# Side-chain changes in a minibinder against a Methylophaga YybH family protein

The binder covers a surface of the Methylophaga YybH family protein made up of a helix, the loops on either side of it, a pair of strands with their connecting loop, and the C-terminal tail. All structures and outcomes described here come from computation, and none has been measured in an experiment.

Target sequence: MKNLIMAITTLMLSGVALAENSQEIVKSANQQWNQALNQGELESLIDLYGDSATVSPGDGTLLEGHDEIRKLFSGFIEGGVHNHQIETVKIIDAERQITQVGYWKAEGVNADSQPIEFGGVLVTVLEQNDEGEWQLQSHVWNVTP

Starting design, a 76-residue minibinder: DRDRRRASRAFRRAFRRLTRWFEREAGDMTPRVRRAIKSFPDMKWNRAERAGWIDRGNREDRELRERFDRIYDRLQ

The two are predicted to dock like this:
């Protein structure tokens, strides 16, 4: 009886810790991403992506690697995209890979009284490298019409 | 309306700034990056028009849009 009780407790604590780690990893990644974009910190934003990461901005274009991703987000920042937020809906957890499905929204013009708002669904895939760092490997979104 | 006119001016300023930036930077982009970026002004323009900040029947508004498009077309 003592051994069974200890085994159940250990297993339950392990399960809770694993779930919290994935949720915390995604929350931290979202916070870093939103902060970098919203503050126009382009190189900090690009550093969140793996060297071979892919990005698709919802028009059917697929971009790959830091050079193309930098140019894209340069355009978003220069175009005035700000107040970007993510609402996580689902996390799919694997050993070295975490998938997020959620809603995003942002504002696209600095207008004092009537901002232009954008939003949609995003999917991100975080992958852990050999140094234990979680980086974006895939990032795709659509834009609600 | 005063609020609409202010928002409209702010949008036009932002769109001109984006156009100047694109003119400076687009030559160093790949064609697929330029195409991805172009969808961004398209989306902003359509939403601004829906908000009443931009009017297709207005010559100055058409010229604002056409300036971006000429730069894009030149680089194709």
């Amino acid at each position: 009886m003592k051994n069974l009780i200890m085994a159940i407790t250990t297993l339950m604590l392990s399960g809770v810790a694993l779930a919290e780690n994935s949720q915390e990893i995604v929350k931290s990644a979202n916070q870093q991403w939103n902060q970098a974009l919203n503050q126009g910190e382009l190189e900090s934003l690009i550093d969140l992506y793996g060297d071979s990461a892919t990005v698709s901005p919802g028009d059917g274009t697929l971009l790959e690697g830091h050079d193309e991703i930098r140019k894209l987000f340069s355009g978003f920042i220069e175009g005035g995209v700000h107040n970007h937020q993510i609402e996580t809906v689902k996390i799919i957890d694997a050993e070295r890979q975490i998938t997020q499905v959620g809603y995003w929204k942002a504002e696209g013009v600095n207008a004092d009284s009537q901002p232009i708002e954008f939003g949609g669904v995003l999917v991100t895939v975080l992958e852990q490298n050999d140094e234990g760092e979680w980086q974006l490997q895939s990032h795709v979104w659509n834009v609600t019409p | 309306d005063r609020d609409r006119r202010r928002a409209s001016r702010a949008f036009r300023r932002a769109f001109r700034r984006l156009t100047r930036w694109f003119e400076r930077e687009a030559g160093d982009m790949t064609p697929r990056v330029r195409r991805a970026i172009k969808s961004f002004p398209d989306m902003k323009w359509n939403r601004a028009e829906r908000a009443g900040w931009i009017d297709r029947g207005n010559r100055e508004d058409r010229e604002l849009r056409e300036r971006f498009d000429r730069i894009y077309d030149r680089l194709q």

The binder's first helix runs from the target loop around Asp112 to the target helix near Glu78. Its second helix reaches from target Leu63 and Glu68, across Phe76 and Val81, to Phe118 and the tail. Each step alters the baseline, meaning the best design so far, and is compared with it.

## 1. Positions 18, 32 and 47

The binder receives phenylalanine in place of Leu18, lysine in place of Arg32 and proline in place of Arg47. On the target, Leu18 touches Glu78, Arg32 lies against Leu63 and forms a salt bridge with Glu68, and Arg47 covers Ile116 and Phe118 while hydrogen bonding to the Thr144 backbone.

The predicted effect is strongly negative, and the variant has no reliable placement. Proline tends to disrupt helices and cannot replace arginine's hydrogen bond, but its share of the loss is not isolated.

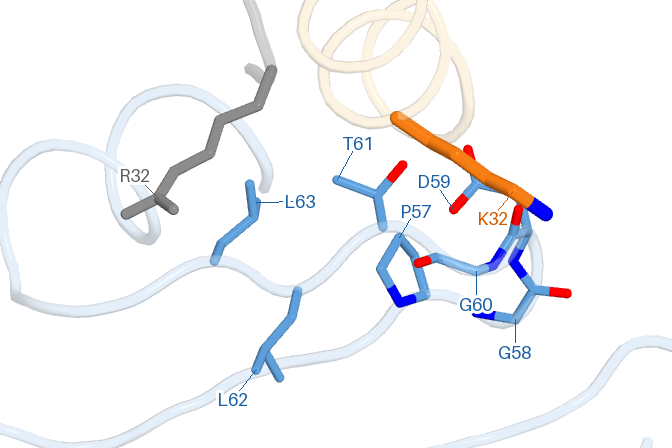
Lysine in place of Arg32, overlaid on the baseline pose near target Asp59, Thr61, Leu62 and Leu63, with the old side chain gray, the new one orange and target residues blue. The close-ups each come from a single predicted structure, whose polar contacts are dashed; the text goes by what most predictions agree on, which may be fewer bonds.

## 2. Position 53

This step puts tyrosine in place of Trp53, a binder loop residue resting on target Ala111, Gln114, Pro115 and Ile116.

The variant is predicted to bind far worse, and its position on the target is uncertain. Although tyrosine is also aromatic, its smaller ring probably covers this patch less fully than the indole does.

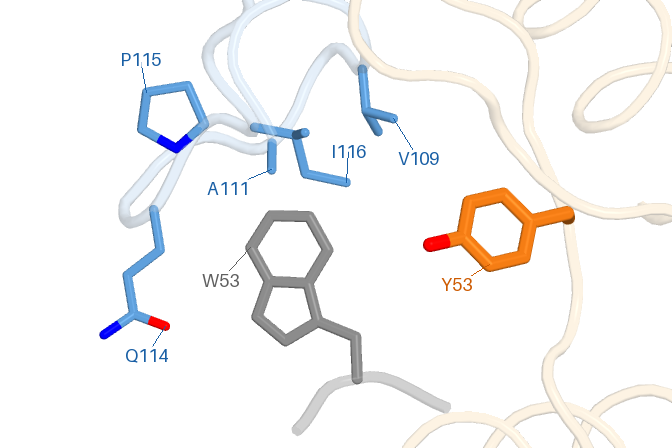
Tyrosine in place of Trp53, overlaid on the baseline pose beside target Ala111, Gln114, Pro115 and Ile116.

## 3. Position 47

The only change is histidine in place of Arg47, which lies over target Ile116 and Phe118 and bonds to the Thr144 backbone.

This design is predicted to bind more weakly. No dependable pose emerges, but histidine may be too short to cross the hydrophobic patch and reach the target's tail.

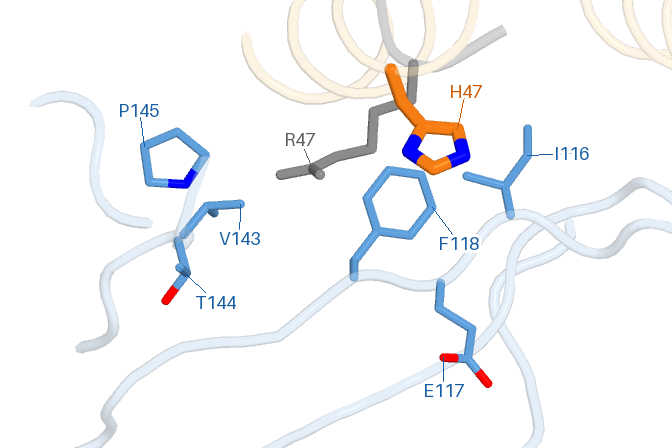
Histidine in place of Arg47, with target Ile116, Phe118 and Thr144.

## 4. Positions 18, 33 and 44

The changes are serine in place of Leu18, lysine in place of Val33 and arginine in place of Lys44. Leu18 meets target Glu78, and Val33 meets target Glu68 and Lys71. Lys44 hydrogen bonds to the target's Gly79 backbone and touches its Gly108 and Phe118.

Predicted binding is much worse, with no trustworthy arrangement of the complex. Serine gives up nonpolar surface, lysine brings a like charge near target Lys71, and arginine adds bulk, so any of them could contribute.

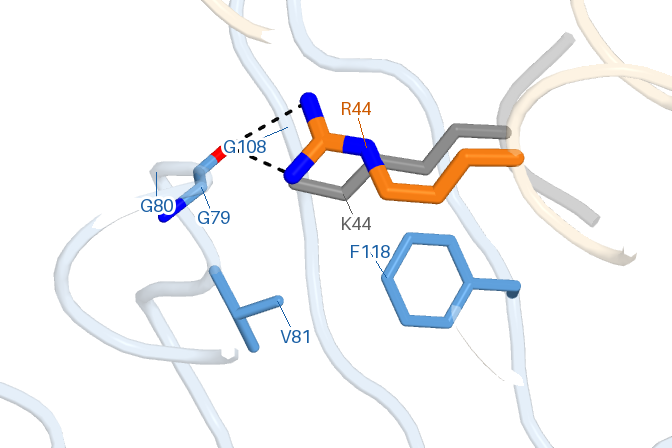
Arginine in place of Lys44, with target Gly79, Gly108 and Phe118.

## 5. Positions 6, 32 and 50

This step combines glutamine in place of Arg6, lysine in place of Arg32 and leucine in place of Arg50. Arg6 and Arg32 form salt bridges with target Asp112 and Glu68, respectively, while Arg50 only grazes target Pro145.

The combination is predicted to bind far more weakly, and its contacts cannot be assigned. Glutamine lacks the charge for a salt bridge and lysine has less reach than arginine, so weakened charge pairing is a plausible cause.

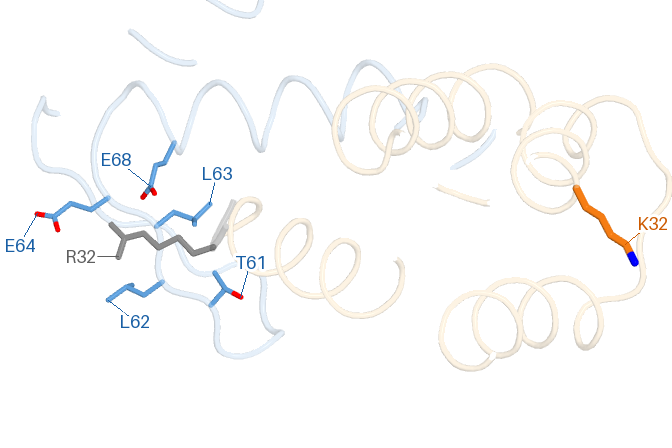
Lysine in place of Arg32, overlaid on the baseline pose near target Leu63 and Glu68.

## 6. Positions 21, 36 and 39

The binder takes glutamine in place of Trp21, tyrosine in place of Ala36 and threonine in place of Ser39. On the target, Trp21 covers Ser74, Gly75 and Glu78, Ala36 fits against Thr61 and Leu63, and Ser39 touches Asp59.

A large negative effect is predicted, and the binding geometry is unresolved. Losing a flat ring over the target's glycine, or crowding the space that alanine occupies, could account for it, though the changes are not tested separately.

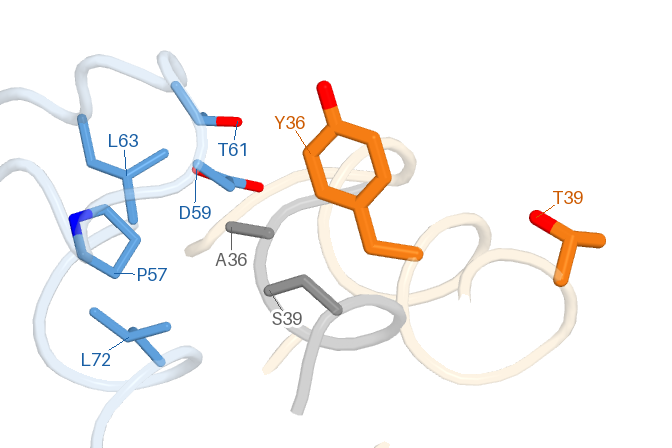
Tyrosine in place of Ala36 and threonine in place of Ser39, overlaid on the baseline pose by target Asp59, Thr61 and Leu63.

## 7. Position 3

Here the binder has threonine in place of Asp3, which makes only a glancing contact with target Ser113.

Predicted binding is essentially unchanged, and the baseline stays. Thr3 brushes the same serine, consistent with a peripheral position. Elsewhere, binder Phe40 gains contact with target Phe118, while Thr30 loses its hydrogen bond to target Glu68, and Arg32 and Ala36 lose some packing.

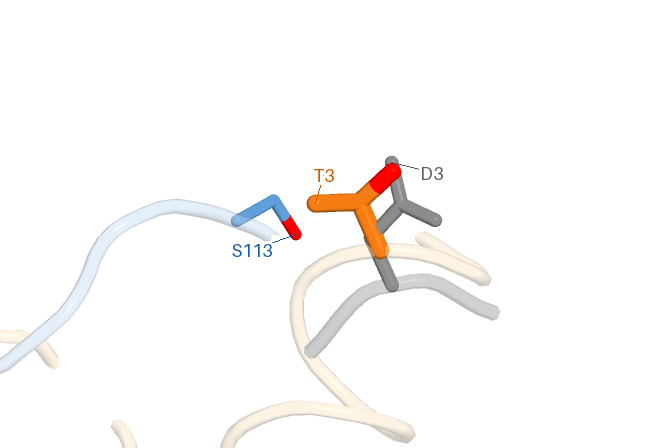
Threonine in place of Asp3, beside target Ser113.

## 8. Position 35

This step places histidine in place of Arg35, a residue of the binder's second helix that lightly touches target Asp59 and Thr61.

The predicted effect is negative, and the variant cannot be placed with confidence. Such light contacts do not explain the loss, although arginine may supply longer-range attraction to the acidic Asp59.

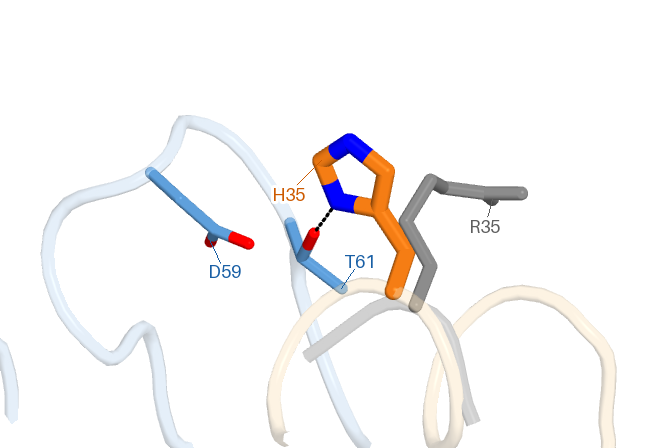
Histidine in place of Arg35, with target Asp59 and Thr61.

## 9. Position 3

The change is arginine in place of Asp3, reversing the charge where the binder skims target Ser113.

The variant is predicted to bind about as well as the baseline and is not adopted. Arg3 makes only marginal contact with target Ser113 and Gln114, suggesting that charge matters little at this edge.

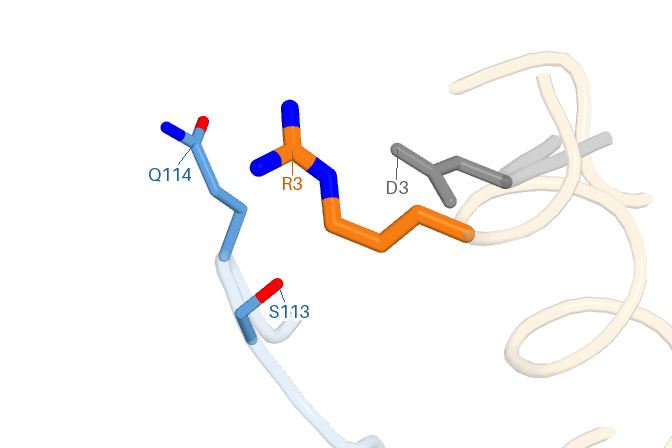
Arginine in place of Asp3, beside target Ser113 and Gln114.

## 10. Position 50

The binder receives glutamate in place of Arg50, which sits late in the second helix and just reaches target Pro145.

This design is predicted to bind better and becomes the baseline. Glu50 has no persistent contact with the target, so contacts do not explain the gain. One possibility is that an acidic residue eases repulsion within the binder's arginine-rich helix.

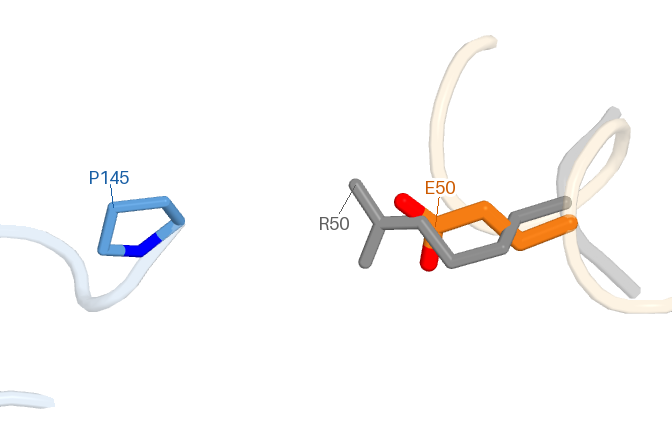
Glutamate in place of Arg50, near target Pro145.

## 11. Positions 40, 48 and 53

The step introduces tryptophan in place of Phe40, isoleucine in place of Ala48 and isoleucine in place of Trp53. In the current baseline, Phe40 nestles among target Phe76, Gly79 and Val81, Ala48 grazes target Ile116, and Trp53 covers target Asn110, Gln114 and Ile116.

The predicted effect is strongly negative, leaving no credible pose. The larger residues at 40 and 48 may crowd the interface, and the loss of Trp53, costly alone in step 2, probably contributes.

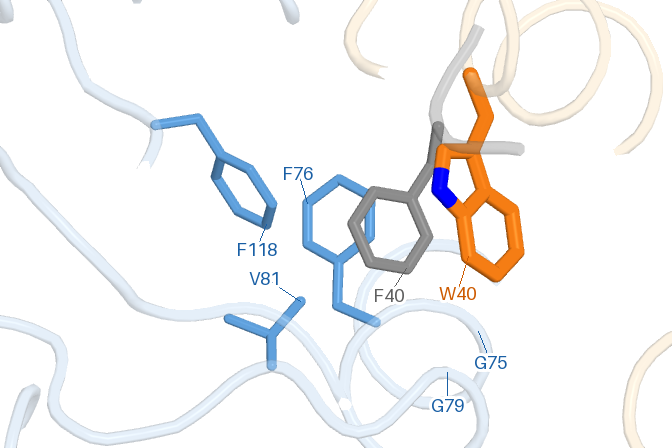
Tryptophan in place of Phe40, overlaid on the baseline pose among target Phe76, Gly79, Val81 and Phe118.

## 12. Positions 17, 28 and 37

The changes are aspartate in place of Arg17, histidine in place of Asp28 and valine in place of Ile37. Arg17 and Asp28 lightly touch target Glu78 and Lys71, respectively, and Ile37 rests against target Leu72.

The variant is predicted to bind much more weakly, and its placement is doubtful. The first two changes remove charges complementary to their target neighbors, and valine shortens a hydrophobic contact. Each may play a part.

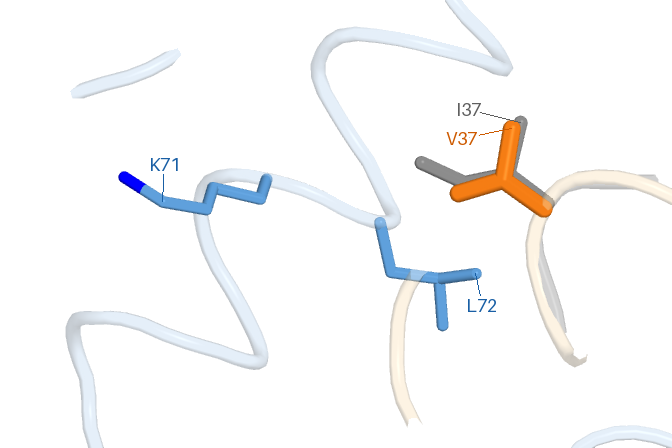
Valine in place of Ile37, overlaid on the baseline pose by target Lys71 and Leu72.

## 13. Position 47

This step tests leucine in place of Arg47, which in the baseline contacts target Ile116 and hydrogen bonds to the Thr144 backbone.

With leucine, the design is predicted to bind worse. Leu47 lies against target Ile116 and Phe118 but cannot donate a side-chain hydrogen bond. Nonpolar contact alone appears insufficient here.

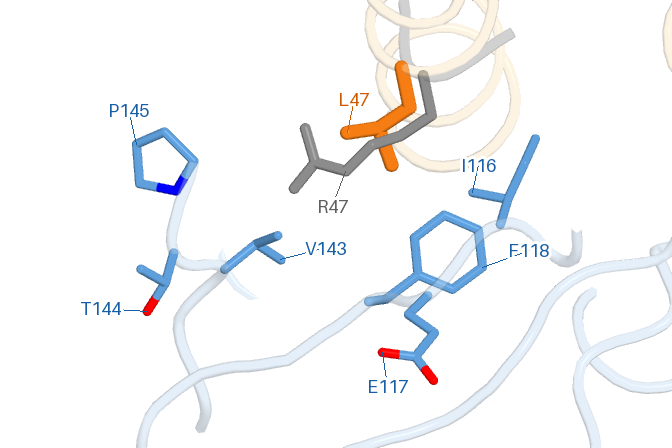
Leucine in place of Arg47, with target Ile116, Phe118 and Thr144.

## 14. Positions 28, 47 and 48

The binder takes isoleucine in place of Asp28, methionine in place of Arg47 and glycine in place of Ala48. Asp28 skims target Lys71, Ala48 skims target Ile116, and Arg47 links target Ile116 and the Thr144 backbone.

Far weaker binding is predicted, without a reliable model of the contacts. Methionine is long but lacks arginine's hydrogen-bond donors, and glycine may loosen the helix. No one change can be singled out.

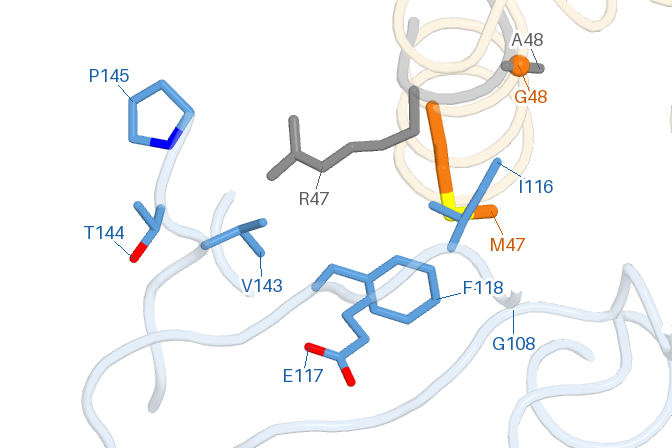
Methionine in place of Arg47 and glycine in place of Ala48, overlaid on the baseline pose near target Ile116, Phe118 and Thr144.

## 15. Positions 3, 44 and 55

This step combines glutamate in place of Asp3, methionine in place of Lys44 and serine in place of Asp55. Lys44 hydrogen bonds to the target's Gly79 backbone and touches its Val109. Neither aspartate is in steady contact with the target.

The design is predicted to bind far more tightly, and all three changes enter the baseline. Met44 lightly touches target Gly79, Val109, Ile116 and Phe118, Glu3 brushes target Ser113, and Ser55, in a loop, makes no lasting contact. Binder Phe11 regains contact with target Ile116, and Arg17 now lies against target Glu78 and bonds to its backbone. An uncharged side chain may suit the largely nonpolar surroundings of position 44, but no variant isolates that change.

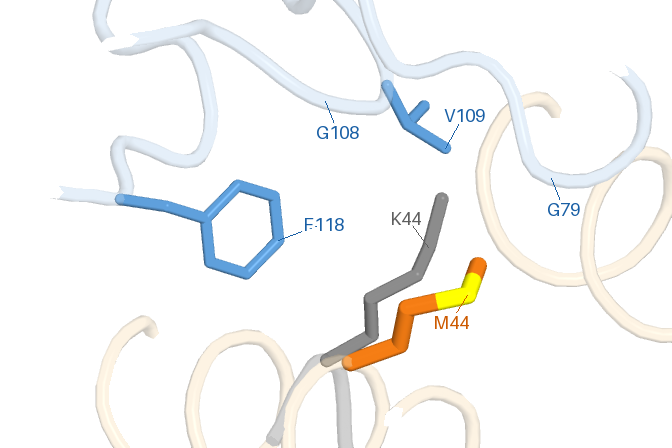
Methionine in place of Lys44, with target Gly79, Gly108, Val109 and Phe118.

## 16. Position 47

The change is alanine in place of Arg47, which now touches target Ile116 and hydrogen bonds to the backbone of target Glu117 and Thr144.

The predicted effect is negative. Ala47 contacts target Ile116 and Phe118, but the backbone bonds are gone. Other contacts shift in both directions: binder Trp53 gains target Pro115, for example, while Trp21 and Thr30 lose hydrogen bonds to target Ser74 and Glu68. Together with histidine and leucine, alanine suggests that this position needs both arginine's reach and its polar tip.

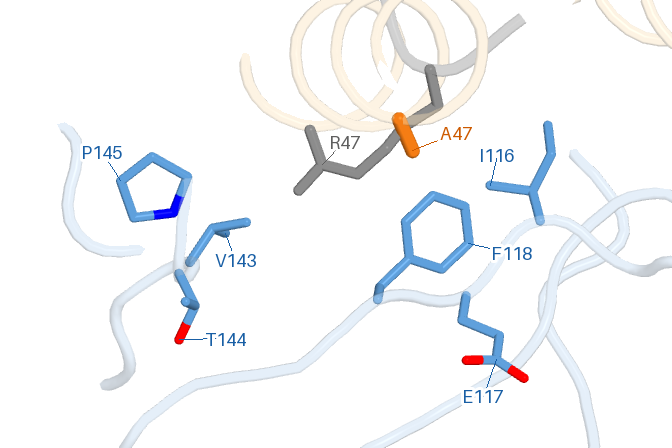
Alanine in place of Arg47, with target Ile116, Glu117, Phe118 and Thr144.

## 17. Position 3

This step restores aspartate in place of Glu3, which makes slight contact with target Ser113.

The predicted effect is neutral, so Glu3 stays. Asp3 sits near the like charge of target Asp112 at no evident cost, while binder Met44 and Trp53 gain packing against target Gly79 and Val109, respectively. The gain in step 15 therefore probably comes from Met44, Ser55 or both.

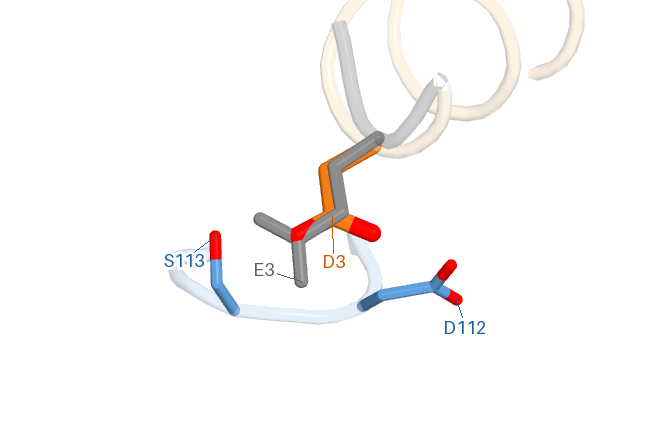
Aspartate in place of Glu3, near target Asp112 and Ser113.

## 18. Position 15

The binder receives methionine in place of Phe15, a first-helix residue with no sustained target contact.

The variant is predicted to bind more tightly and is carried forward. Met15 makes no steady contact either. Elsewhere, binder Ala7 meets target Ala111, Arg32 bonds to the target's Leu62 backbone and Val33 meets target Leu63, while Arg17 loses a salt bridge with target Glu78. The benefit is presumably indirect, perhaps through the way the binder's helices settle together.

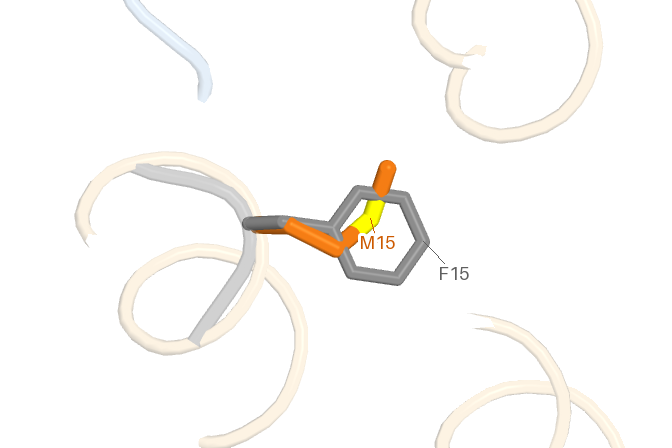
Methionine in place of Phe15, with no target residue close enough to be drawn.

## The final design and what the target favors

The best design is that of step 18, which is predicted to bind far better than the starting one. It carries Glu3, Met15, Met44, Glu50 and Ser55.

Final sequence: DRERRRASRAFRRAMRRLTRWFEREAGDMTPRVRRAIKSFPDMMWNRAEEAGWISRGNREDRELRERFDRIYDRLQ

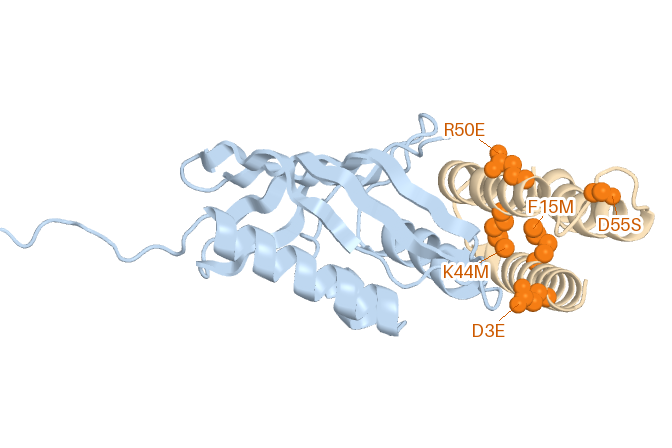
The whole final complex, with the target pale blue, the binder pale orange and the side chains that differ from the start as orange spheres.

The predictions favor an interface built around aromatic side chains. Binder Trp21 lies over target Ser74, Gly75 and Glu78, Phe40 fits among target Phe76, Val81 and Phe118, and Trp53 covers target Val109, Ala111, Pro115 and Ile116. Of these, only Trp53 is tested alone, and even tyrosine is a poor substitute. Smaller nonpolar residues at binder positions 33, 36 and 37 cover target Leu63 and Leu72.

Arginines supply much of the modelled polar contact. The evidence is clearest at binder position 47, where arginine crosses target Ile116 and Phe118 and bonds to the backbone of Glu117 and Thr144. Arg35 is also favored over histidine. Arg6, Arg17 and Arg32 engage target Asp112, Glu78 and Glu68, respectively, although they are changed only in combinations.

The predicted gains come with glutamate at binder position 50, methionine at 15, and methionine at 44 together with serine at 55, all residues with little or no direct target contact. Position 3 tolerates acidic, neutral and basic side chains. The predictions argue against shrinking Trp53, replacing Arg47 with a shorter or nonpolar residue, and changing several closely fitted interface residues at once.